# Substitutions in a nanobody against a RelE/ParE family toxin

The target was a type II toxin-antitoxin system RelE/ParE family toxin from Flavobacteriaceae.

Target sequence: MSNYRISIEEDAKFDIAEGYDWYSKISEKVSDSFLVQIKKTIEYLEQDPFLFQLIYKNYRQVPVKKFPFVIIYKVETQSVKIYRVFPTKMDPSSKFKILRN

Starting nanobody (VHH), numbered sequentially rather than by an antibody scheme: EVQLVESGGGVVQPGRSLRLSCAASGFTSPFDPSHWVRQAPGKGLEWIGNILFIGKTNYNPSLKSLVTISRDDSTNTLYLQMNSLRAEDTAIYYCARSDSPLGGNYNPENFDYWGKGTLVTVSS

Here is the predicted structure of the unmutated complex.
Amino acid sequence: MSNYRISIEEDAKFDIAEGYDWYSKISEKVSDSFLVQIKKTIEYLEQDPFLFQLIYKNYRQVPVKKFPFVIIYKVETQSVKIYRVFPTKMDPSSKFKILRN
Amino acid sequence: EVQLVESGGGVVQPGRSLRLSCAASGFTSPFDPSHWVRQAPGKGLEWIGNILFIGKTNYNPSLKSLVTISRDDSTNTLYLQMNSLRAEDTAIYYCARSDSPLGGNYNPENFDYWGKGTLVTVSS
Repeated sequence: MSNYRISIEEDAKFDIAEGYDWYSKISEKVSDSFLVQIKKTIEYLEQDPFLFQLIYKNYRQVPVKKFPFVIIYKVETQSVKIYRVFPTKMDPSSKFKILRN
Repeated sequence: EVQLVESGGGVVQPGRSLRLSCAASGFTSPFDPSHWVRQAPGKGLEWIGNILFIGKTNYNPSLKSLVTISRDDSTNTLYLQMNSLRAEDTAIYYCARSDSPLGGNYNPENFDYWGKGTLVTVSS
């Protein structure tokens, strides 16, 4: 046990929902796989949230396996907070502008 | 441990509406979908629908026009709104949670946590 508590911010839930809706136009199997990979990626952070590099202030990013997305998070005292889920191709300056606000 | 407690059941006249609540307490995974399931007298379990952690809802096609699932994350409460109730809607109504985030998996035999149920009787 001894894992970090996961907290998913509303903006991150919105980002995930948009990705889910996009993939559902391809098939339910693909959109379901997206949710499974999101869950698996975040659960890995419960065990080891510091393996991924800092990208801006105290934000870190982790790639979602099999999908072209990154999860943006911070590590708090006993929790990992998931702030956003961005497409991998998103320009870094655009990511920093969104995270700044 | 997760505890789920349904409420709002009772006797209601045909054609009326009813809203059921399910209060959740204890540790819950942020990824687990919440489900409503019912069991009419002498029948098997019938999945009504769910709501995914991202807020998307899925419904049993045979019940889609009669029910609405919603939740209030601030109070950790799940709701089932039922309209135009009929005698065949008489059942014990359960809330449940599963450990899979999938929207299409609605086999109640795979659900991990169950409430005790609340009885709805539709009778004149």

Every structure and change in binding described here was predicted by a computational model, and none was measured.

1. L52Y and K56M together ranked lower than the starting design, which remained the running best. In the binder's CDR2, Leu52 had grazed target Tyr20 and Leu35, while Lys56 had formed a salt bridge with target Asp21. The model could not place the variant confidently, so its new contacts were unknown. Methionine cannot form that salt bridge and tyrosine needs more room than leucine, so either substitution could have been responsible.

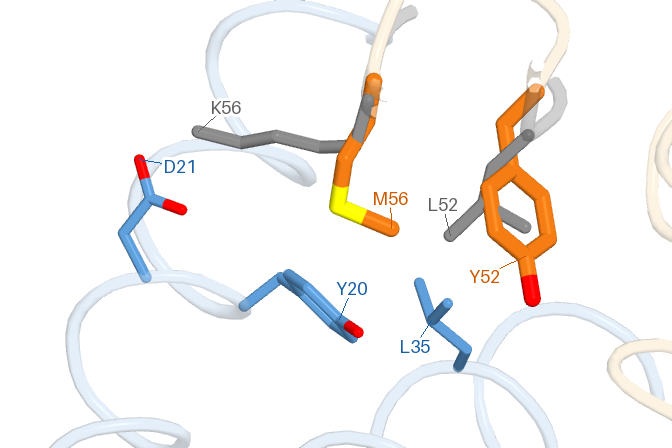
L52Y and K56M laid onto the earlier pose, with old side chains gray, new ones orange, and target Tyr20, Asp21 and Leu35 blue. Each close-up shows one of several predicted models, with close polar atoms joined by dashes; the text follows the consensus of the predictions, so the two can differ.

2. The combination of F31L, L52E and L102G was predicted to be harmful. Binder Phe31, in CDR1, had rested against target Ile8, Lys39 and Ile42, and Leu102, in CDR3, against target Asp32 and Val36. No reliable complex emerged. Shrinking two nonpolar side chains may have cost packing, and glutamate at 52 would have brought a charge near target Leu35, but these effects could not be separated.

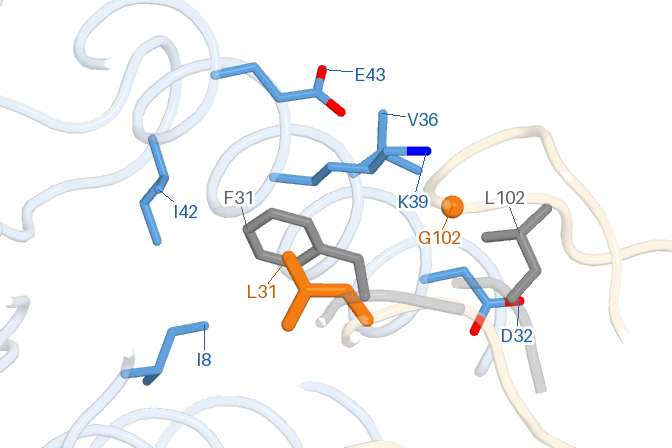
F31L and L102G overlaid on the earlier pose, near target Ile8, Asp32, Val36, Lys39 and Ile42.

3. D99W scored below the running best. Binder Asp99 had made a backbone hydrogen bond with target Lys39, whereas the tryptophan variant's position on the target was uncertain. Such a bond need not depend on the side chain, so it did not explain the result by itself. Perhaps the bulky indole ring disturbed the shape of CDR3.

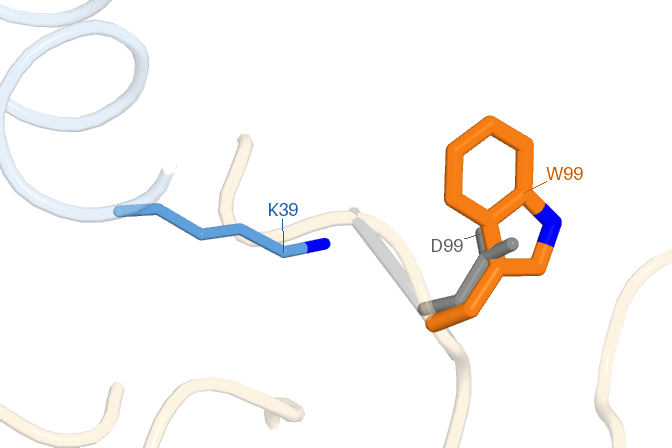
D99W shown with target Lys39.

4. With F31D and I54M, the nanobody was less likely to bind, by the model. Binder Ile54 had nestled against target Ile16, Ala17 and Tyr20, and no dependable arrangement was found after the change. Aspartate at 31 would have put a charge beside two target isoleucines, while methionine at 54 exchanged a compact, branched side chain for a flexible one. Either might have loosened the fit.

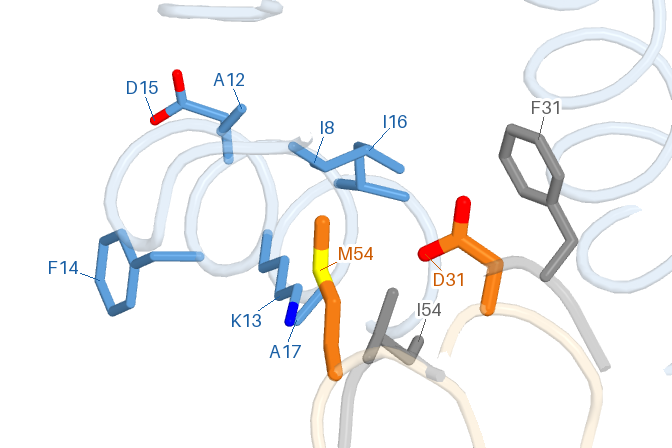
F31D and I54M superimposed on the earlier pose, with target Ile8, Lys13, Ile16 and Ala17.

5. On its own, L52G ranked lower. Binder Leu52 had made only glancing contact with target Tyr20 and Leu35, yet without it the model found no convincing binding position. Glycine removes the side chain and frees the backbone, so leucine may have helped hold CDR2 in shape. A residue can matter more than its direct contacts suggest.

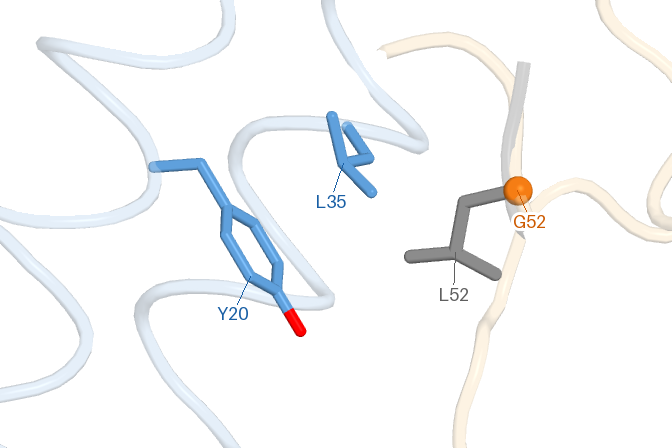
L52G laid onto the earlier pose beside target Tyr20 and Leu35.

6. The modelled interface deteriorated with F31Y and F53Y. Both binder phenylalanines had touched target Ile8, with Phe53 also reaching Leu35, and the tyrosines could not be located with confidence. Each substitution added only a hydroxyl group. Burying a hydroxyl without a hydrogen-bond partner is costly, which may have mattered at either position.

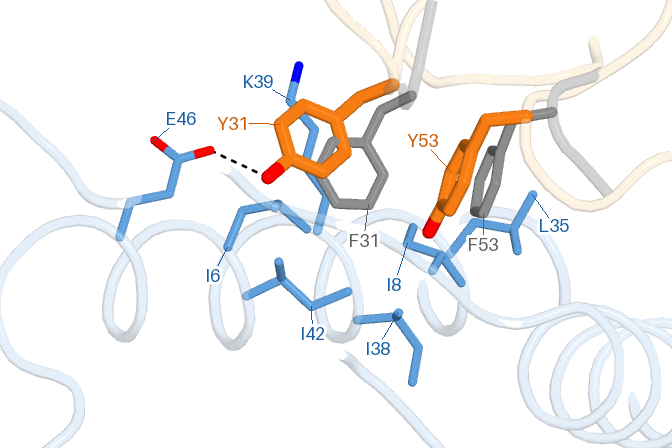
F31Y and F53Y among target Ile8, Leu35, Lys39 and Ile42.

7. A variant carrying P30W, F53Y and P101Y scored below the running best. Binder Pro30 had lain against target Ile6, and Pro101 against target Leu35, Val36 and Lys39. The new contacts were unresolved. Replacing prolines with large aromatics adds bulk and releases backbone constraints, here in two loops at once, although the hydroxyl at 53 could also have contributed.

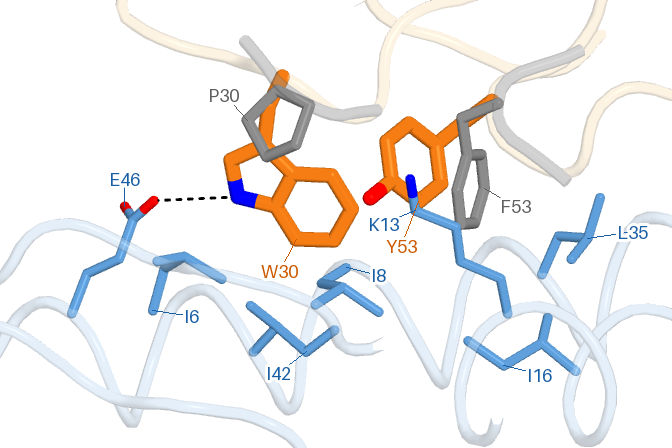
P30W and F53Y with target Ile6, Ile8, Ile16 and Leu35.

8. I54M, L102Q and G103R were jointly predicted to be harmful. The first two altered the binder's nonpolar contacts around target Ile16 and Val36, respectively, while Gly103 had only brushed target Glu28 and Asp32. Arginine might seem suited to those acidic neighbours, but no trustworthy complex showed such a pairing. The loop may have needed glycine's flexibility, or the other substitutions may have outweighed any benefit.

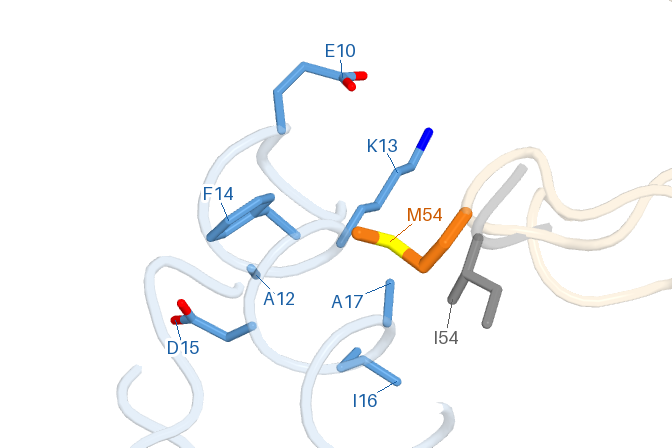
I54M overlaid on the earlier pose, near target Lys13, Ile16 and Ala17.

9. P30R made binding less likely, by the model. Binder Pro30 had offered target Ile6 a small nonpolar surface, and the arginine variant had no well-defined placement. A long, charged side chain was plausibly a poor replacement there, and losing proline's rigidity may also have unsettled CDR1.

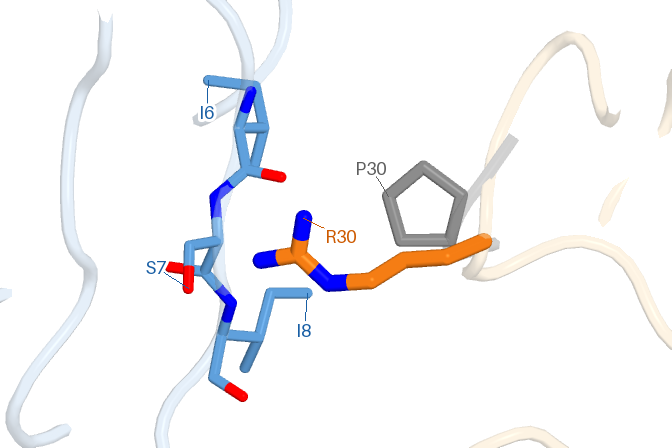
P30R superimposed on the earlier pose beside target Ile6, Ser7 and Ile8.

10. Pairing F31M with G103N gave a design that ranked lower. Methionine kept binder position 31 nonpolar but removed the ring that had met target Ile8, Lys39 and Ile42. Asparagine added a side chain where Gly103 had passed close to target Glu28 and Asp32. The resulting complex was too uncertain to show which change mattered.

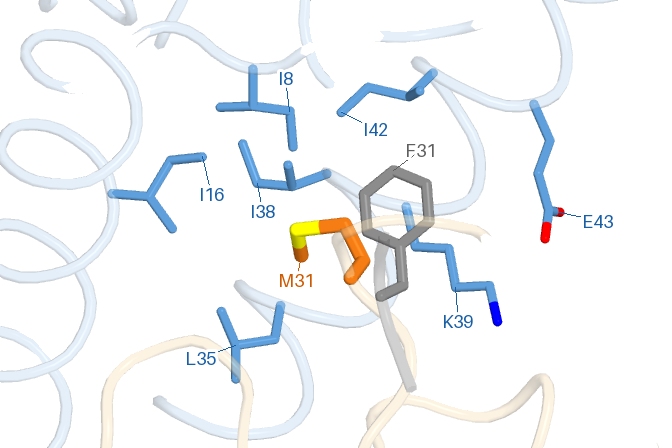
F31M with target Ile8, Leu35, Lys39 and Ile42.

11. After F31E, K56H and L102F, the modelled interface deteriorated. With no reliable new geometry, only the old contacts offered clues. Glutamate brought charge toward target Ile8 and Ile42, the mostly neutral histidine was unlikely to preserve the salt bridge to target Asp21, and phenylalanine needed more space beside target Asp32 and Val36. Any of these could have contributed.

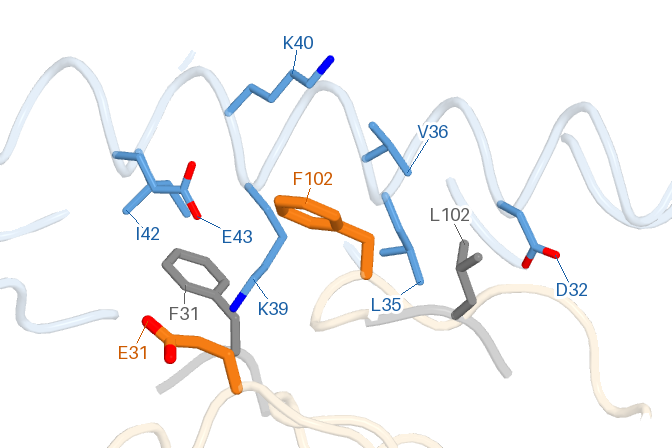
F31E and L102F near target Asp32, Val36, Lys39 and Ile42.

12. L52D, F53M and I54L together scored below the running best. This stretch of the binder's CDR2 had covered a largely hydrophobic surface formed by target Ile8, Ile16, Ala17, Tyr20 and Leu35. The model did not settle on a position for the variant. Methionine and leucine preserved nonpolar character but altered shape, and aspartate introduced a charge, so either fit or polarity may have suffered.

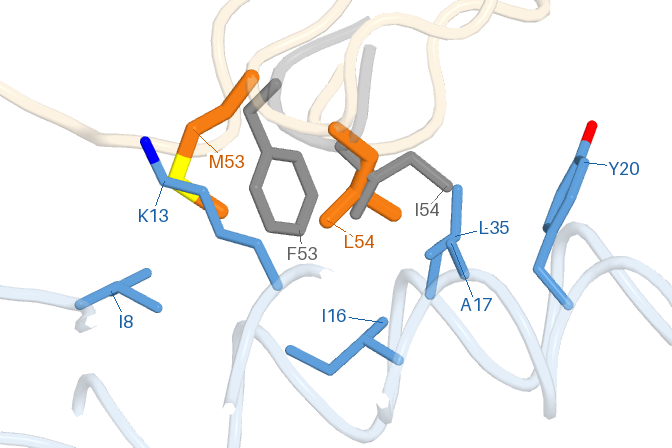
F53M and I54L laid onto the earlier pose, with target Ile8, Ile16, Ala17, Tyr20 and Leu35.

13. L52S was predicted to be harmful. The light contact of binder Leu52 with target Tyr20 and Leu35 gave way to an uncertain complex. Serine does not free the backbone as glycine does, so the two single substitutions together suggested that leucine's nonpolar bulk was useful in itself.

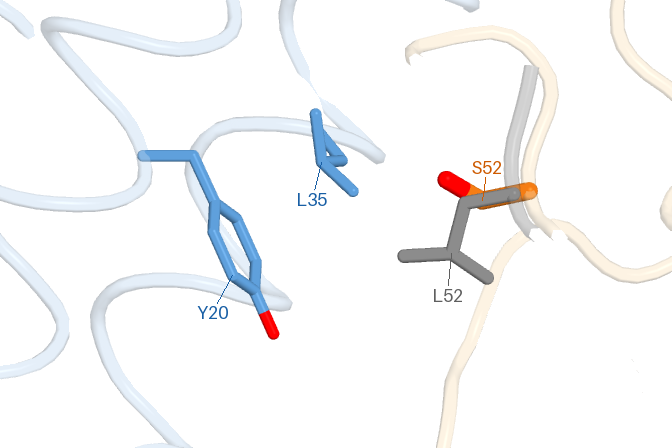
L52S beside target Tyr20 and Leu35.

14. F31Q ranked lower, leaving the starting design as the running best. The contacts of binder Phe31 with target Ile8, Lys39 and Ile42 had no dependable counterpart in the variant. Because this substitution came alone, the loss could be assigned to position 31. Glutamine's flexible, polar side chain probably suited that patch poorly, at least in this design.

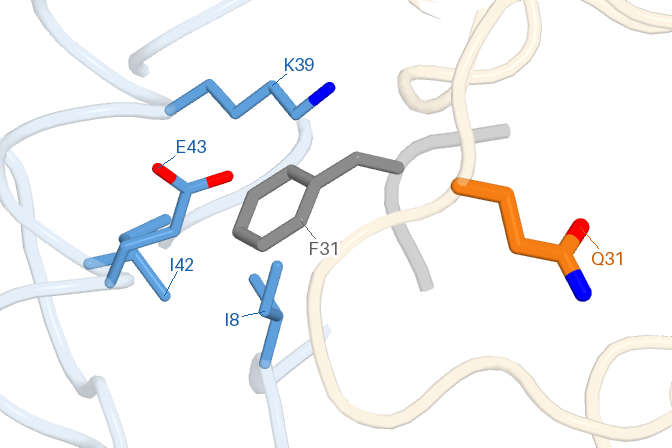
F31Q with target Ile8, Lys39, Ile42 and Glu43.

15. K56R with Y106R ranked far higher and became the running best. Binder Arg56 kept the salt bridge to target Asp21 and also lay against Tyr20, a contact suited to arginine's flat guanidinium group. Binder Tyr106 had lacked a steady partner, whereas Arg106 formed a salt bridge with target Glu28. Unchanged binder residues gained contacts too: Leu52 settled against target Tyr20, Phe53 reached target Ile16, and Gly104 made a backbone hydrogen bond with target Asp32. The arginines may have seated both loops more firmly, though neither was tested alone.

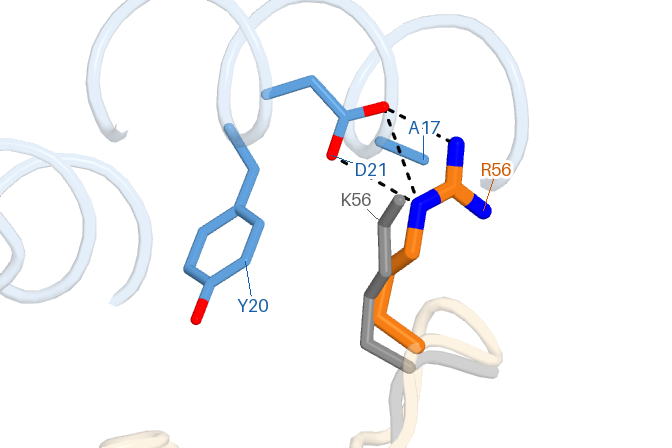
K56R with target Ala17, Tyr20 and Asp21.

16. Adding D99K, G104S and N110Y improved the modelled interface, and all three were carried forward. Binder Ser104 hydrogen-bonded to target Asp32, as the glycine backbone had, and also pressed against Glu28. Lys99 only skimmed target Lys39, losing the earlier backbone hydrogen bond, and position 110 had no steady target contact before or after. A small polar side chain beside two acidic residues offered the most visible explanation, but the gain belonged to the group.

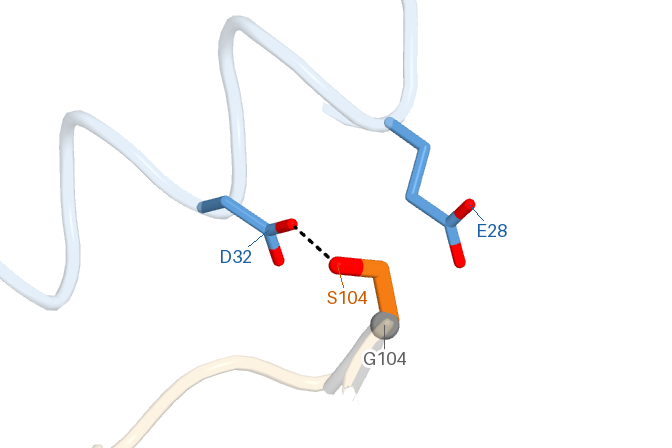
G104S beside target Glu28 and Asp32.

17. F31T was predicted to be harmless, ranking about level with the running best, which kept Phe31. Binder Thr31 retained contact with target Lys39 but lost Ile8 and Ile42. An aromatic ring was therefore dispensable in this modelled background. The contacts gained elsewhere may have made the position more forgiving, or compact threonine may simply have fitted better than the earlier replacements.

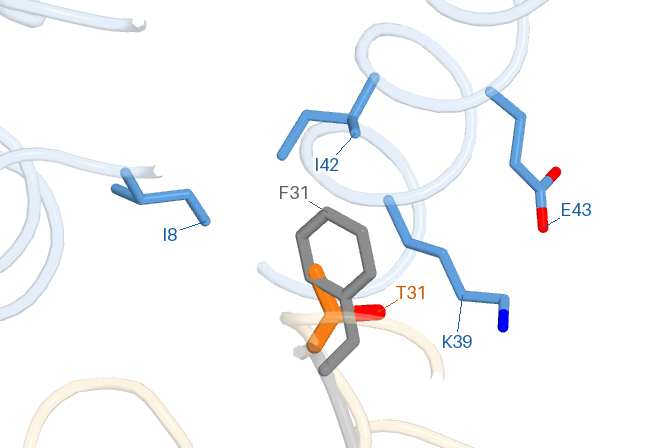
F31T with target Ile8, Lys39, Ile42 and Glu43.

18. P33T scored above the running best and was kept. Neither proline nor threonine at this position in the binder's CDR1 made a steady contact with the target, so the contacts did not explain the gain. An indirect effect on loop shape was possible, since threonine restores a backbone NH and permits conformations that proline cannot adopt.

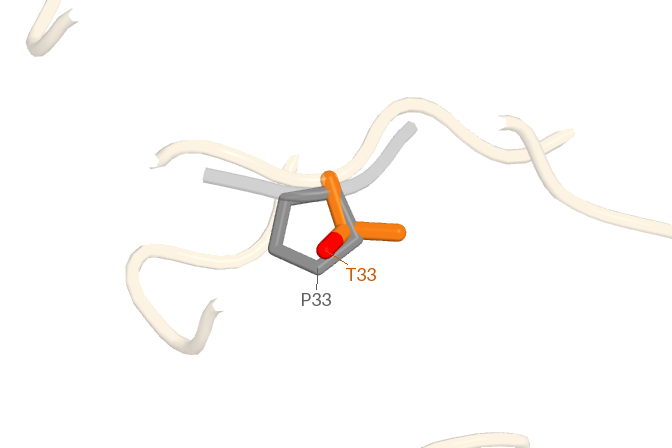
P33T, with no target residue close enough to be drawn.

The overall best design carried P33T, K56R, D99K, G104S, Y106R and N110Y. It ranked far higher than the starting nanobody, and its interface was predicted with confidence.

Final sequence: EVQLVESGGGVVQPGRSLRLSCAASGFTSPFDTSHWVRQAPGKGLEWIGNILFIGRTNYNPSLKSLVTISRDDSTNTLYLQMNSLRAEDTAIYYCARSKSPLGSNRNPEYFDYWGKGTLVTVSS

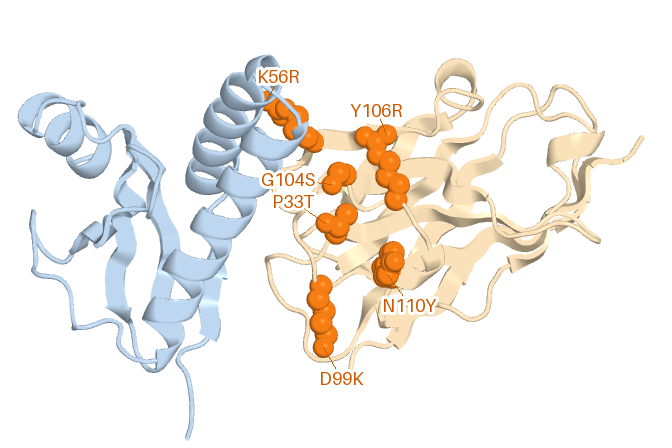
The whole final complex, with the target pale blue, the binder pale orange, and side chains that differ from the start as orange spheres.

Against this target, the predictions favored a nonpolar core supplied largely by CDR2. Binder Leu52 met target Tyr20, Phe53 met Ile8, Ile16 and Leu35, and Ile54 met Ile16, Ala17 and Tyr20. The binder's Pro30 and Phe31 extended this surface around target Ile8, while its Pro101 and Leu102 covered the helix bearing target Leu35 and Val36.

Around that core, the predictions favored partners for the target's acidic residues: arginine at binder position 56 for Asp21 and neighbouring Tyr20, arginine at 106 for Glu28, and small hydrogen-bonding residues, Gly103 and Ser104, for Asp32. In the binder's framework, Asp73 kept a salt bridge to target Lys13. Like charges remained close between binder Arg71 and target Lys13, and between binder Asp73 and target Glu10, but their cost was untested. Away from direct contact, threonine was preferred to proline at binder position 33.

The clearest things to avoid, by the model, came from single substitutions in the starting binder: glycine or serine at 52, arginine at 30, glutamine at 31 and tryptophan at 99. Replacements at 53, 54 and 101 to 103, and loss of the positive charge at 56, ranked lower only in combinations, so those warnings were less certain. Position 31 accepted threonine in the improved design, a reminder that each preference was predicted for a particular side chain in a particular background.